# A nanobody against small nuclear ribonucleoprotein F

An arginine, long and positively charged, sits in a loop of small nuclear ribonucleoprotein F, just beyond a largely hydrophobic strand. This site was the target of a 126-residue nanobody. All structures and binding effects here, however believable, were computed and not measured.

Target sequence: EDPRNLPLNPKPFLNGLTGKPVMVKLKWGMEYKGYLVSVDGYMNMQLANTEEYIDGALSGHLGEVLIRCNNVLYIRGVEEEEEDGEMRE

Starting nanobody: EVQLVESGGGLVQPGGSLRLSCAASGRINSSYLMAWFRQAPGQEREFVAGISWNGDLTLYADSVRGRFTNSRDNSKNTLYLQMNSLRAEDTAVYYCAARETRGDVIVLNSEQYPYWGQGTLVTVSS

Predicted complex (target, then binder):
Amino acid sequence: EDPRNLPLNPKPFLNGLTGKPVMVKLKWGMEYKGYLVSVDGYMNMQLANTEEYIDGALSGHLGEVLIRCNNVLYIRGVEEEEEDGEMRE
Amino acid sequence: EVQLVESGGGLVQPGGSLRLSCAASGRINSSYLMAWFRQAPGQEREFVAGISWNGDLTLYADSVRGRFTNSRDNSKNTLYLQMNSLRAEDTAVYYCAARETRGDVIVLNSEQYPYWGQGTLVTVSS
């Protein structure tokens, strides 16, 4: 889901992801996996424990980052490599 | 190569203002993220404000939001930090830092910045 959709206030959707692991993909192909810490009034997102992925490969551990929402292609919640509805493992 | 030189620190009364400068040399462009950090005695280095070199993305720590403003002077290749309504807790050595960015993000972790200026002391005291 794209936080840049023009609902009256998309911030409640992003607030529902706060404290959870997310994957953020930018328009430029980079991906950032981390915990959503906060969303400001301009819909910029602060992530913690953030890993940067370029072309699917881990590129680095950035720690805390801010991502400008107008560059985001999508954001989604992710599993912590744990089963979440998995039937086998 | 990137070199950063801060200036503008000094002694100021609470409620006063200062403007810090970070003169950048070498090739600074959209490939570089710049940020201000500060370190008070006995404390860890703390993120204050970040700005992309072209000015499109800015972030302020909650403790300074609404009081500090980044700006850029394109003719002098210099970034400024305007500090208003200064408080005693703003007393610190302020550092300009830079890193090459791989995306349009601001990184808050000081350990992720390879380039640092020498620091400029700001003292807020009545």

Numbering runs sequentially along each chain, without an antibody scheme. Each candidate was an edited copy of the template, the best nanobody up to that point. Initially, the binder's CDR3 loop ran along target residues Glu64 to Leu66, while its CDR2 loop lay against target Leu66 and Arg68.

## The CDR3 strand and its flanks

V105Y/I106F was predicted to destabilize the complex severely. Binder Val105 had nestled against target Tyr32 and Ile67, and Ile106 had paired backbones with target Leu66. The candidate could not be placed reliably, perhaps because two aromatic rings crowded this pairing.

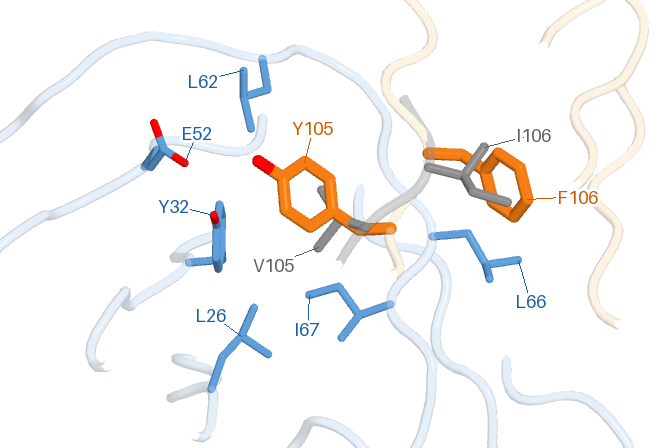
V105Y/I106F near target Tyr32, Leu66 and Ile67, with old side chains gray, new ones orange and target residues blue. Throughout, dashed lines are the polar contacts of just the one model drawn; the text follows the consensus of the predictions, so the two can differ.

S52R/T101G/G103A/Q112L underperformed in silico. Of these binder residues, only Gln112 had been firmly engaged, with target His61 and Leu62; Gly103 had grazed target Met30 and Tyr32. No dependable binding mode emerged, and no single edit could be blamed.

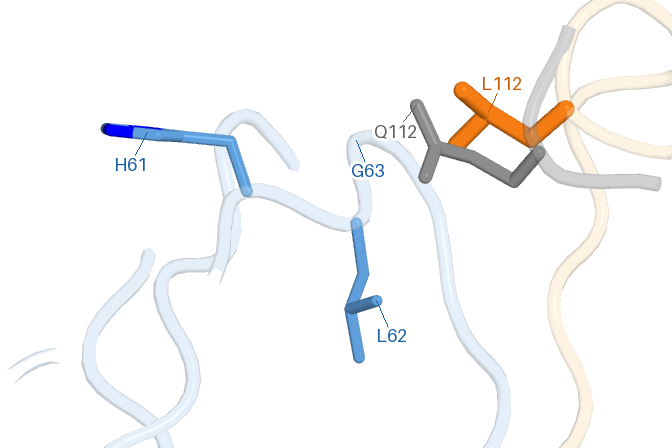
Q112L beside target His61, Leu62 and Gly63.

L108V was computed to be neutral. The shorter valine kept the backbone hydrogen bond to target Glu64 but lost touch with target Val65. Binder Leu57 gained contact with target Asn44, and binder Asp104 paired backbones with target Arg68, possibly compensating.

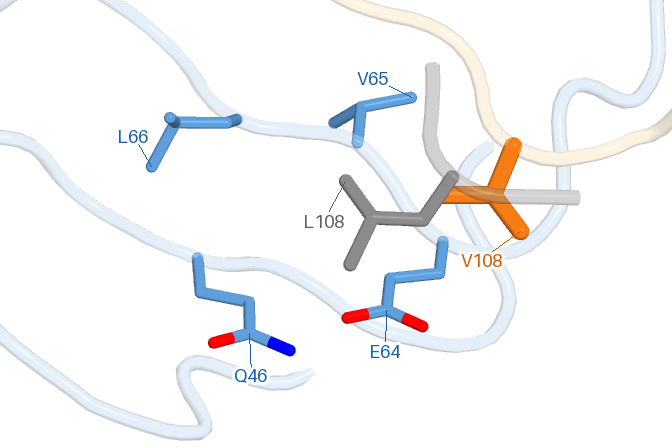
L108V near target Glu64, Val65 and Leu66.

Q112L alone also made no appreciable difference in silico. Leucine still leaned on target Leu62 but could not donate glutamine's hydrogen bond to the target His61 backbone, and binder Asp104 lost its bond to target Asn71. Both bonds seemed dispensable, and the starting design remained the template.

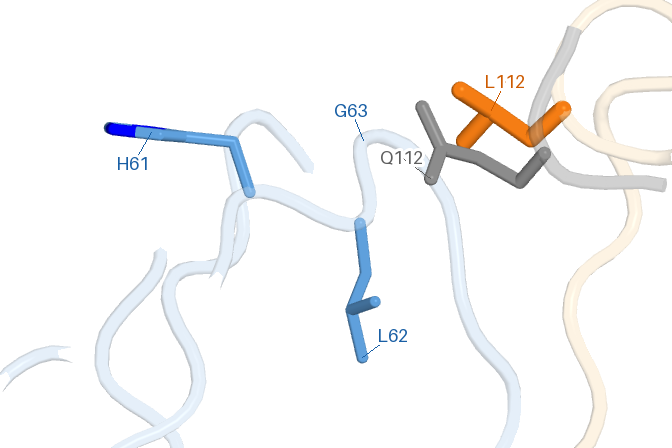
Q112L against target His61 and Leu62.

R99N/R102A was computed to be unfavorable. Binder Arg99 had only brushed target Leu62, and Arg102 target Met30 and Ile54. The candidate's placement was uncertain, but losing two positive charges near target Glu52 may have mattered.

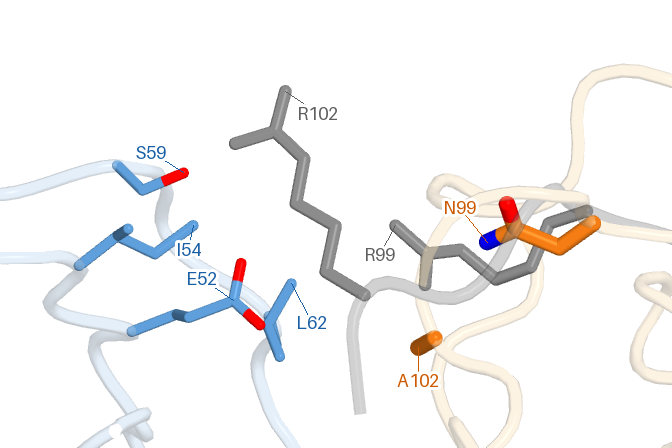
R99N/R102A laid onto the earlier design's pose, near target Glu52 and Ile54.

D56Y/R102P underperformed the template in silico, with no trustworthy binding mode. The backbone of binder Asp56 had hydrogen-bonded to target Arg68. Tyrosine removed a negative charge near that arginine, while proline replaced the lightly engaged Arg102 and may have constrained CDR3.

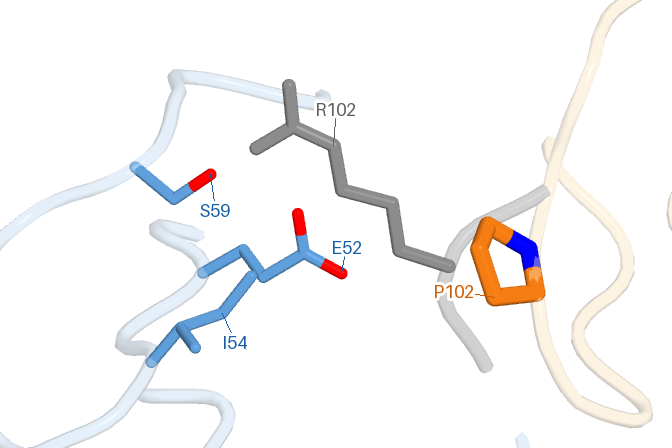
R102P laid onto the earlier design's pose, near target Glu52, Ile54 and Ser59.

## CDR2 and the surface around target Arg68

L57K/I106L was predicted to destabilize the complex. Binder Leu57 had rested against target Arg68, where lysine would bring like charges together. The other edit reshaped the residue paired with target Leu66. With the modelled arrangement in doubt, either could have been responsible.

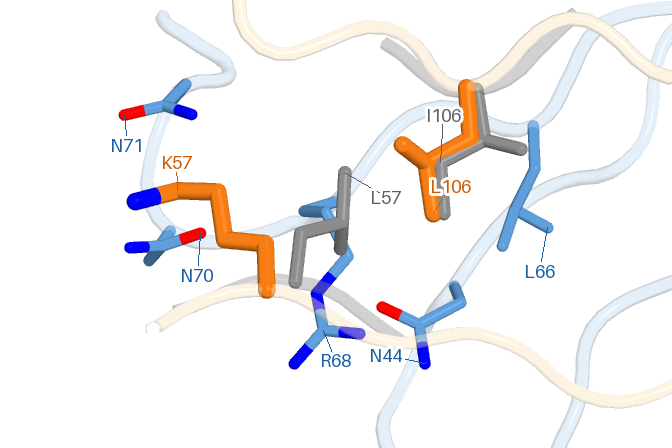
L57K/I106L near target Asn44, Leu66 and Arg68.

For L57Q/G103M/D104I/Q112Y, the computed effect was unfavorable. Isoleucine could not keep binder Asp104's side-chain hydrogen bond to target Asn71, glutamine made the contact with target Arg68 more polar, and the other edits added bulk. No reliable model was available to separate these effects.

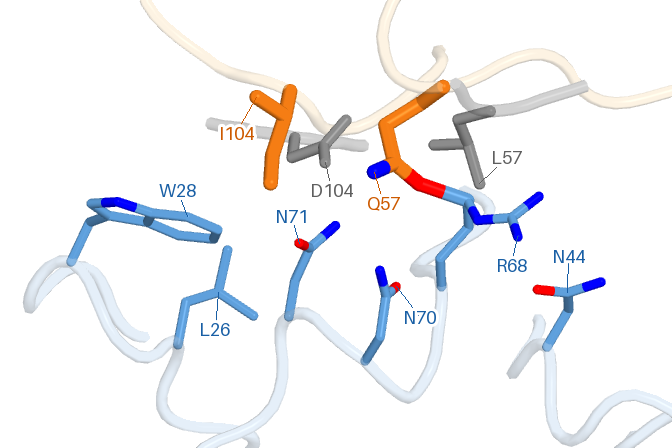
D104I and L57Q near target Trp28, Arg68 and Asn71.

L57I/R102G underperformed in silico and could not be positioned with confidence. Isoleucine kept a hydrophobic group for target Arg68, though differently branched. Glycine removed the side chain that had skimmed target Met30 and Ile54, and may have loosened CDR3.

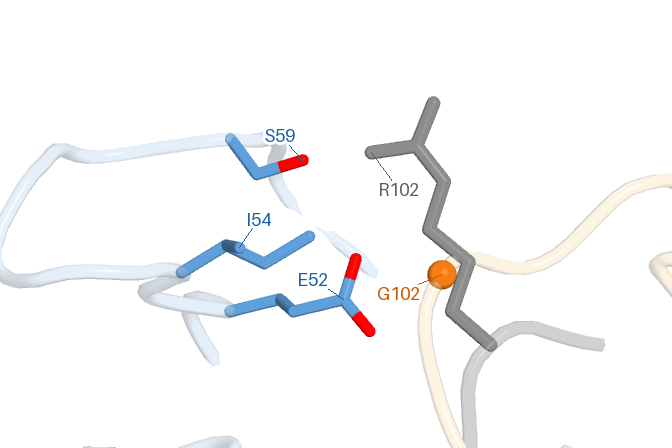
R102G near target Glu52, Ile54 and Ser59.

L57D/R99F was likewise computed to be unfavorable, its binding mode unresolved. Aspartate offered target Arg68 an opposite charge but gave up leucine's nonpolar surface, while phenylalanine removed a positive charge near target Leu62. None of these candidates replaced the template.

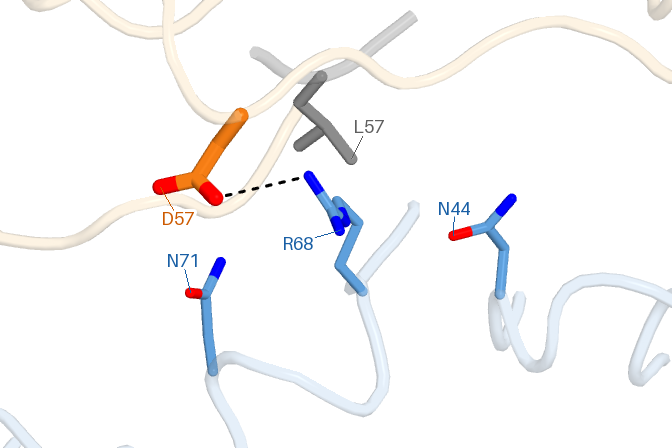
L57D near target Asn44, Arg68 and Asn71.

S52N/L57W was predicted to stabilize the complex and became the template. Where leucine had met only target Arg68, binder Trp57 spread across target Asn44, Leu66, Ile67 and Arg68. A broad indole suits both hydrophobic side chains and arginine's flat, charged end. Binder Asn52, replacing an unengaged serine, just reached that arginine, and binder Asp56 and Asp104 formed salt bridges with it. Binder Arg102 settled against target Ile54, while Gln112 lost its bond to target His61. Tryptophan looked the likelier contributor, but neither edit was tested alone.

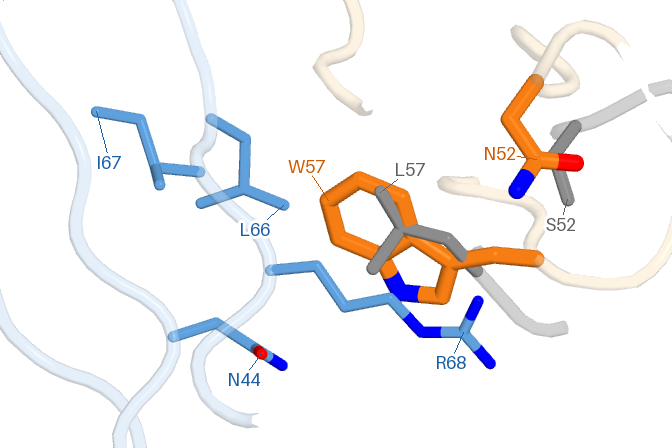
S52N/L57W against target Asn44, Leu66, Ile67 and Arg68.

## The CDR3 tip near target Tyr32

D104G left predicted stability about unchanged and was not kept. Binder Asp104 gave up its salt bridge to target Arg68 and hydrogen bond to target Asn71, leaving only glancing contacts, and binder Leu108 slipped off target Val65. Such polar bonds may barely repay the cost of shedding water.

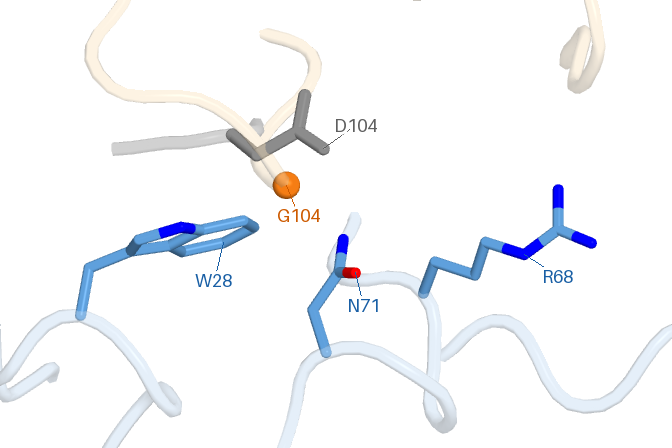
D104G near target Trp28, Arg68 and Asn71.

G103L underperformed badly in silico. The backbone of binder Gly103 had hydrogen-bonded to target Tyr32, and the leucine candidate found no convincing fit. There was probably too little room for a side chain that large.

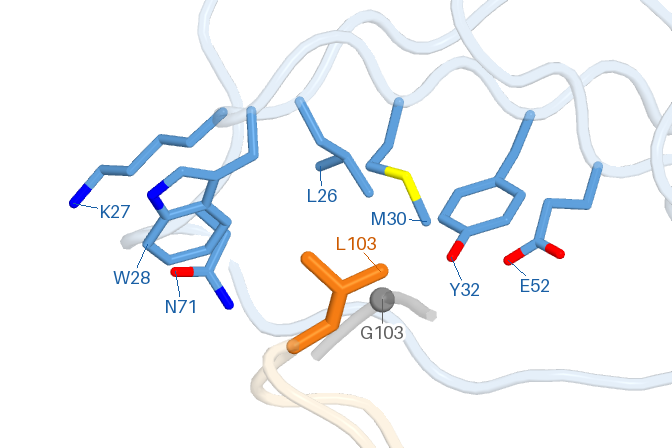
G103L among target Leu26, Trp28, Met30 and Tyr32.

L59M/G103A was computed to be favorable and was carried forward. Binder Ala103 exchanged glycine's hydrogen bond for nonpolar contact with target Tyr32, suggesting that a methyl group fitted there. Binder Met59 covered target Leu66, as leucine had. Binder Ile106 and Leu108 also closed onto Leu66, although Leu108 left target Val65. The gain could not be divided between the edits.

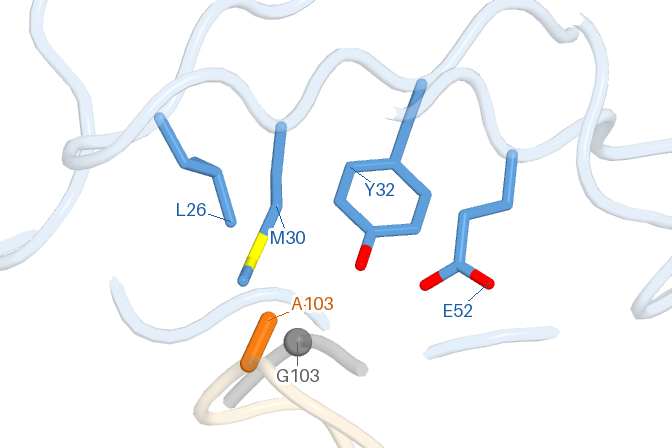
G103A near target Leu26, Met30 and Tyr32.

## The edges of the interface

L33I/E100Q/N109K/E111G outperformed the template in silico and replaced it. Binder positions 33, 100 and 111 made no lasting target contact before or after. Binder Lys109 lost asparagine's hydrogen bond to the target Glu64 backbone and only skimmed that region. Elsewhere, binder Trp57 hydrogen-bonded to target Asn44, Arg99 formed a salt bridge with target Glu52, and Val105 reached target Val65, while Arg102 left target Met30. Removing two acids and adding a lysine may have suited the acidic target surface.

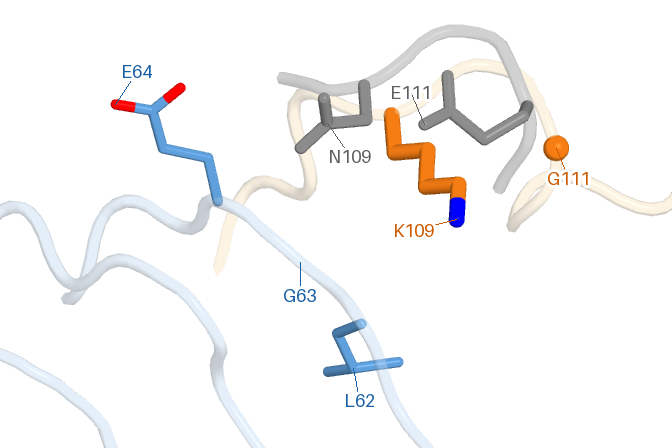
N109K and E111G near target Leu62, Gly63 and Glu64.

L108I was predicted to destabilize the complex sharply. Isoleucine kept leucine's backbone bond to target Glu64 and its contacts with target Glu64 and Leu66. In CDR2, however, Asp56 lost its backbone bond to target Arg68, and Trp57 its bond to target Asn44. The local contacts did not explain so large a drop, especially as valine, also β-branched, had been tolerated in the starting design.

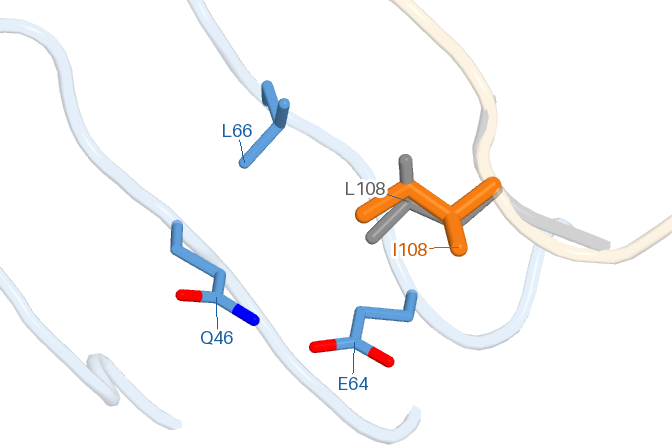
L108I beside target Gln46, Glu64 and Leu66.

The computed effect of T58I was favorable, and it joined the template. Neither side chain held a contact with the target, so the benefit was presumably indirect. Binder Arg102 gained a hydrogen bond to the target Trp28 backbone, contact with target Met30 and a salt bridge to target Asp55, while Trp57 lay less closely against target Asn44.

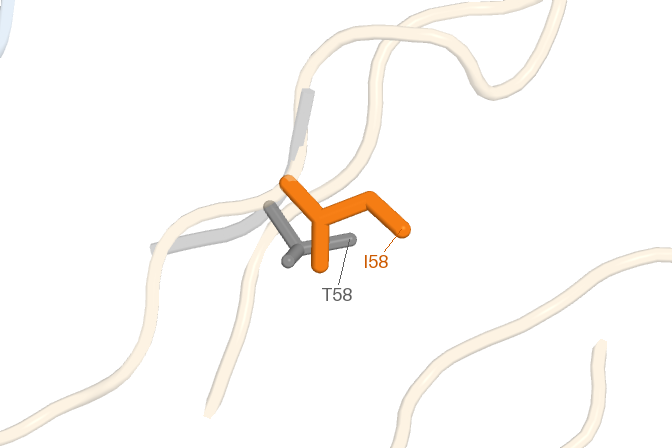
T58I, with no target residue close enough to be drawn.

R102G underperformed in silico and was dropped. Glycine gave up arginine's interactions with target Trp28, Met30 and Asp55, leaving only faint contacts. Binder Arg99 also lost target Glu52 and Leu62, and Ala103 lost target Trp28. The long, charged side chain apparently anchored this end of CDR3, consistent with the poorer showing of every candidate that replaced it.

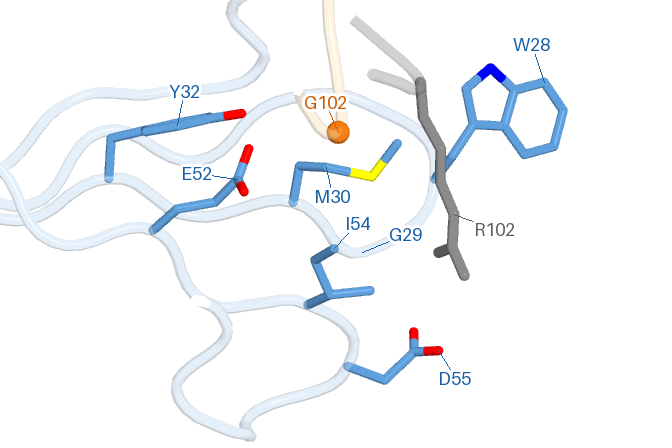
R102G near target Trp28, Met30, Glu52 and Asp55.

## The assembled interface

The best design carried L33I/S52N/L57W/T58I/L59M/E100Q/G103A/N109K/E111G. It outperformed the starting nanobody by a wide margin in silico, with a confidently modelled interface.

Final nanobody: EVQLVESGGGLVQPGGSLRLSCAASGRINSSYIMAWFRQAPGQEREFVAGINWNGDWIMYADSVRGRFTNSRDNSKNTLYLQMNSLRAEDTAVYYCAARQTRADVIVLKSGQYPYWGQGTLVTVSS

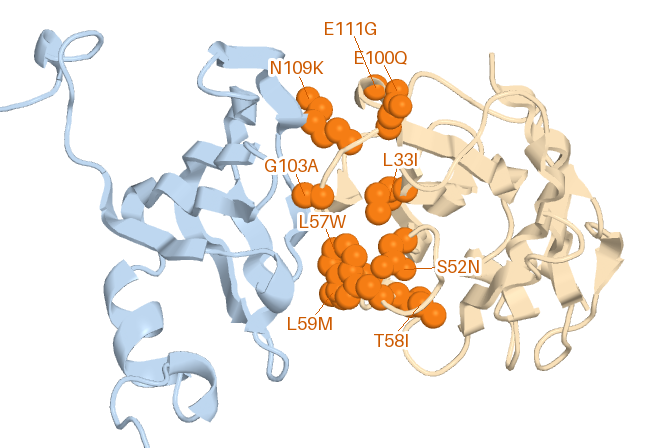
The whole final complex, with the target pale blue, the binder pale orange and side chains that differ from the start as orange spheres.

The predictions favored a CDR3 that paired backbones with target Glu64, Leu66 and Arg68, with binder Val105, Ile106 and Leu108 lining the strand. In CDR2, they favored a broad aromatic at position 57 across target Leu66 to Arg68, flanked by acidic Asp56 and hydrophobic Met59, with isoleucine at 58 in indirect support. Binder arginines at 99 and 102 complemented target Glu52 and Asp55, and position 103 needed to stay small. The side-chain hydrogen bonds of binder Asp104 and Gln112 appeared optional.

The models argued against leucine at binder position 103, paired aromatics at 105 and 106, isoleucine at 108, and removing Arg102.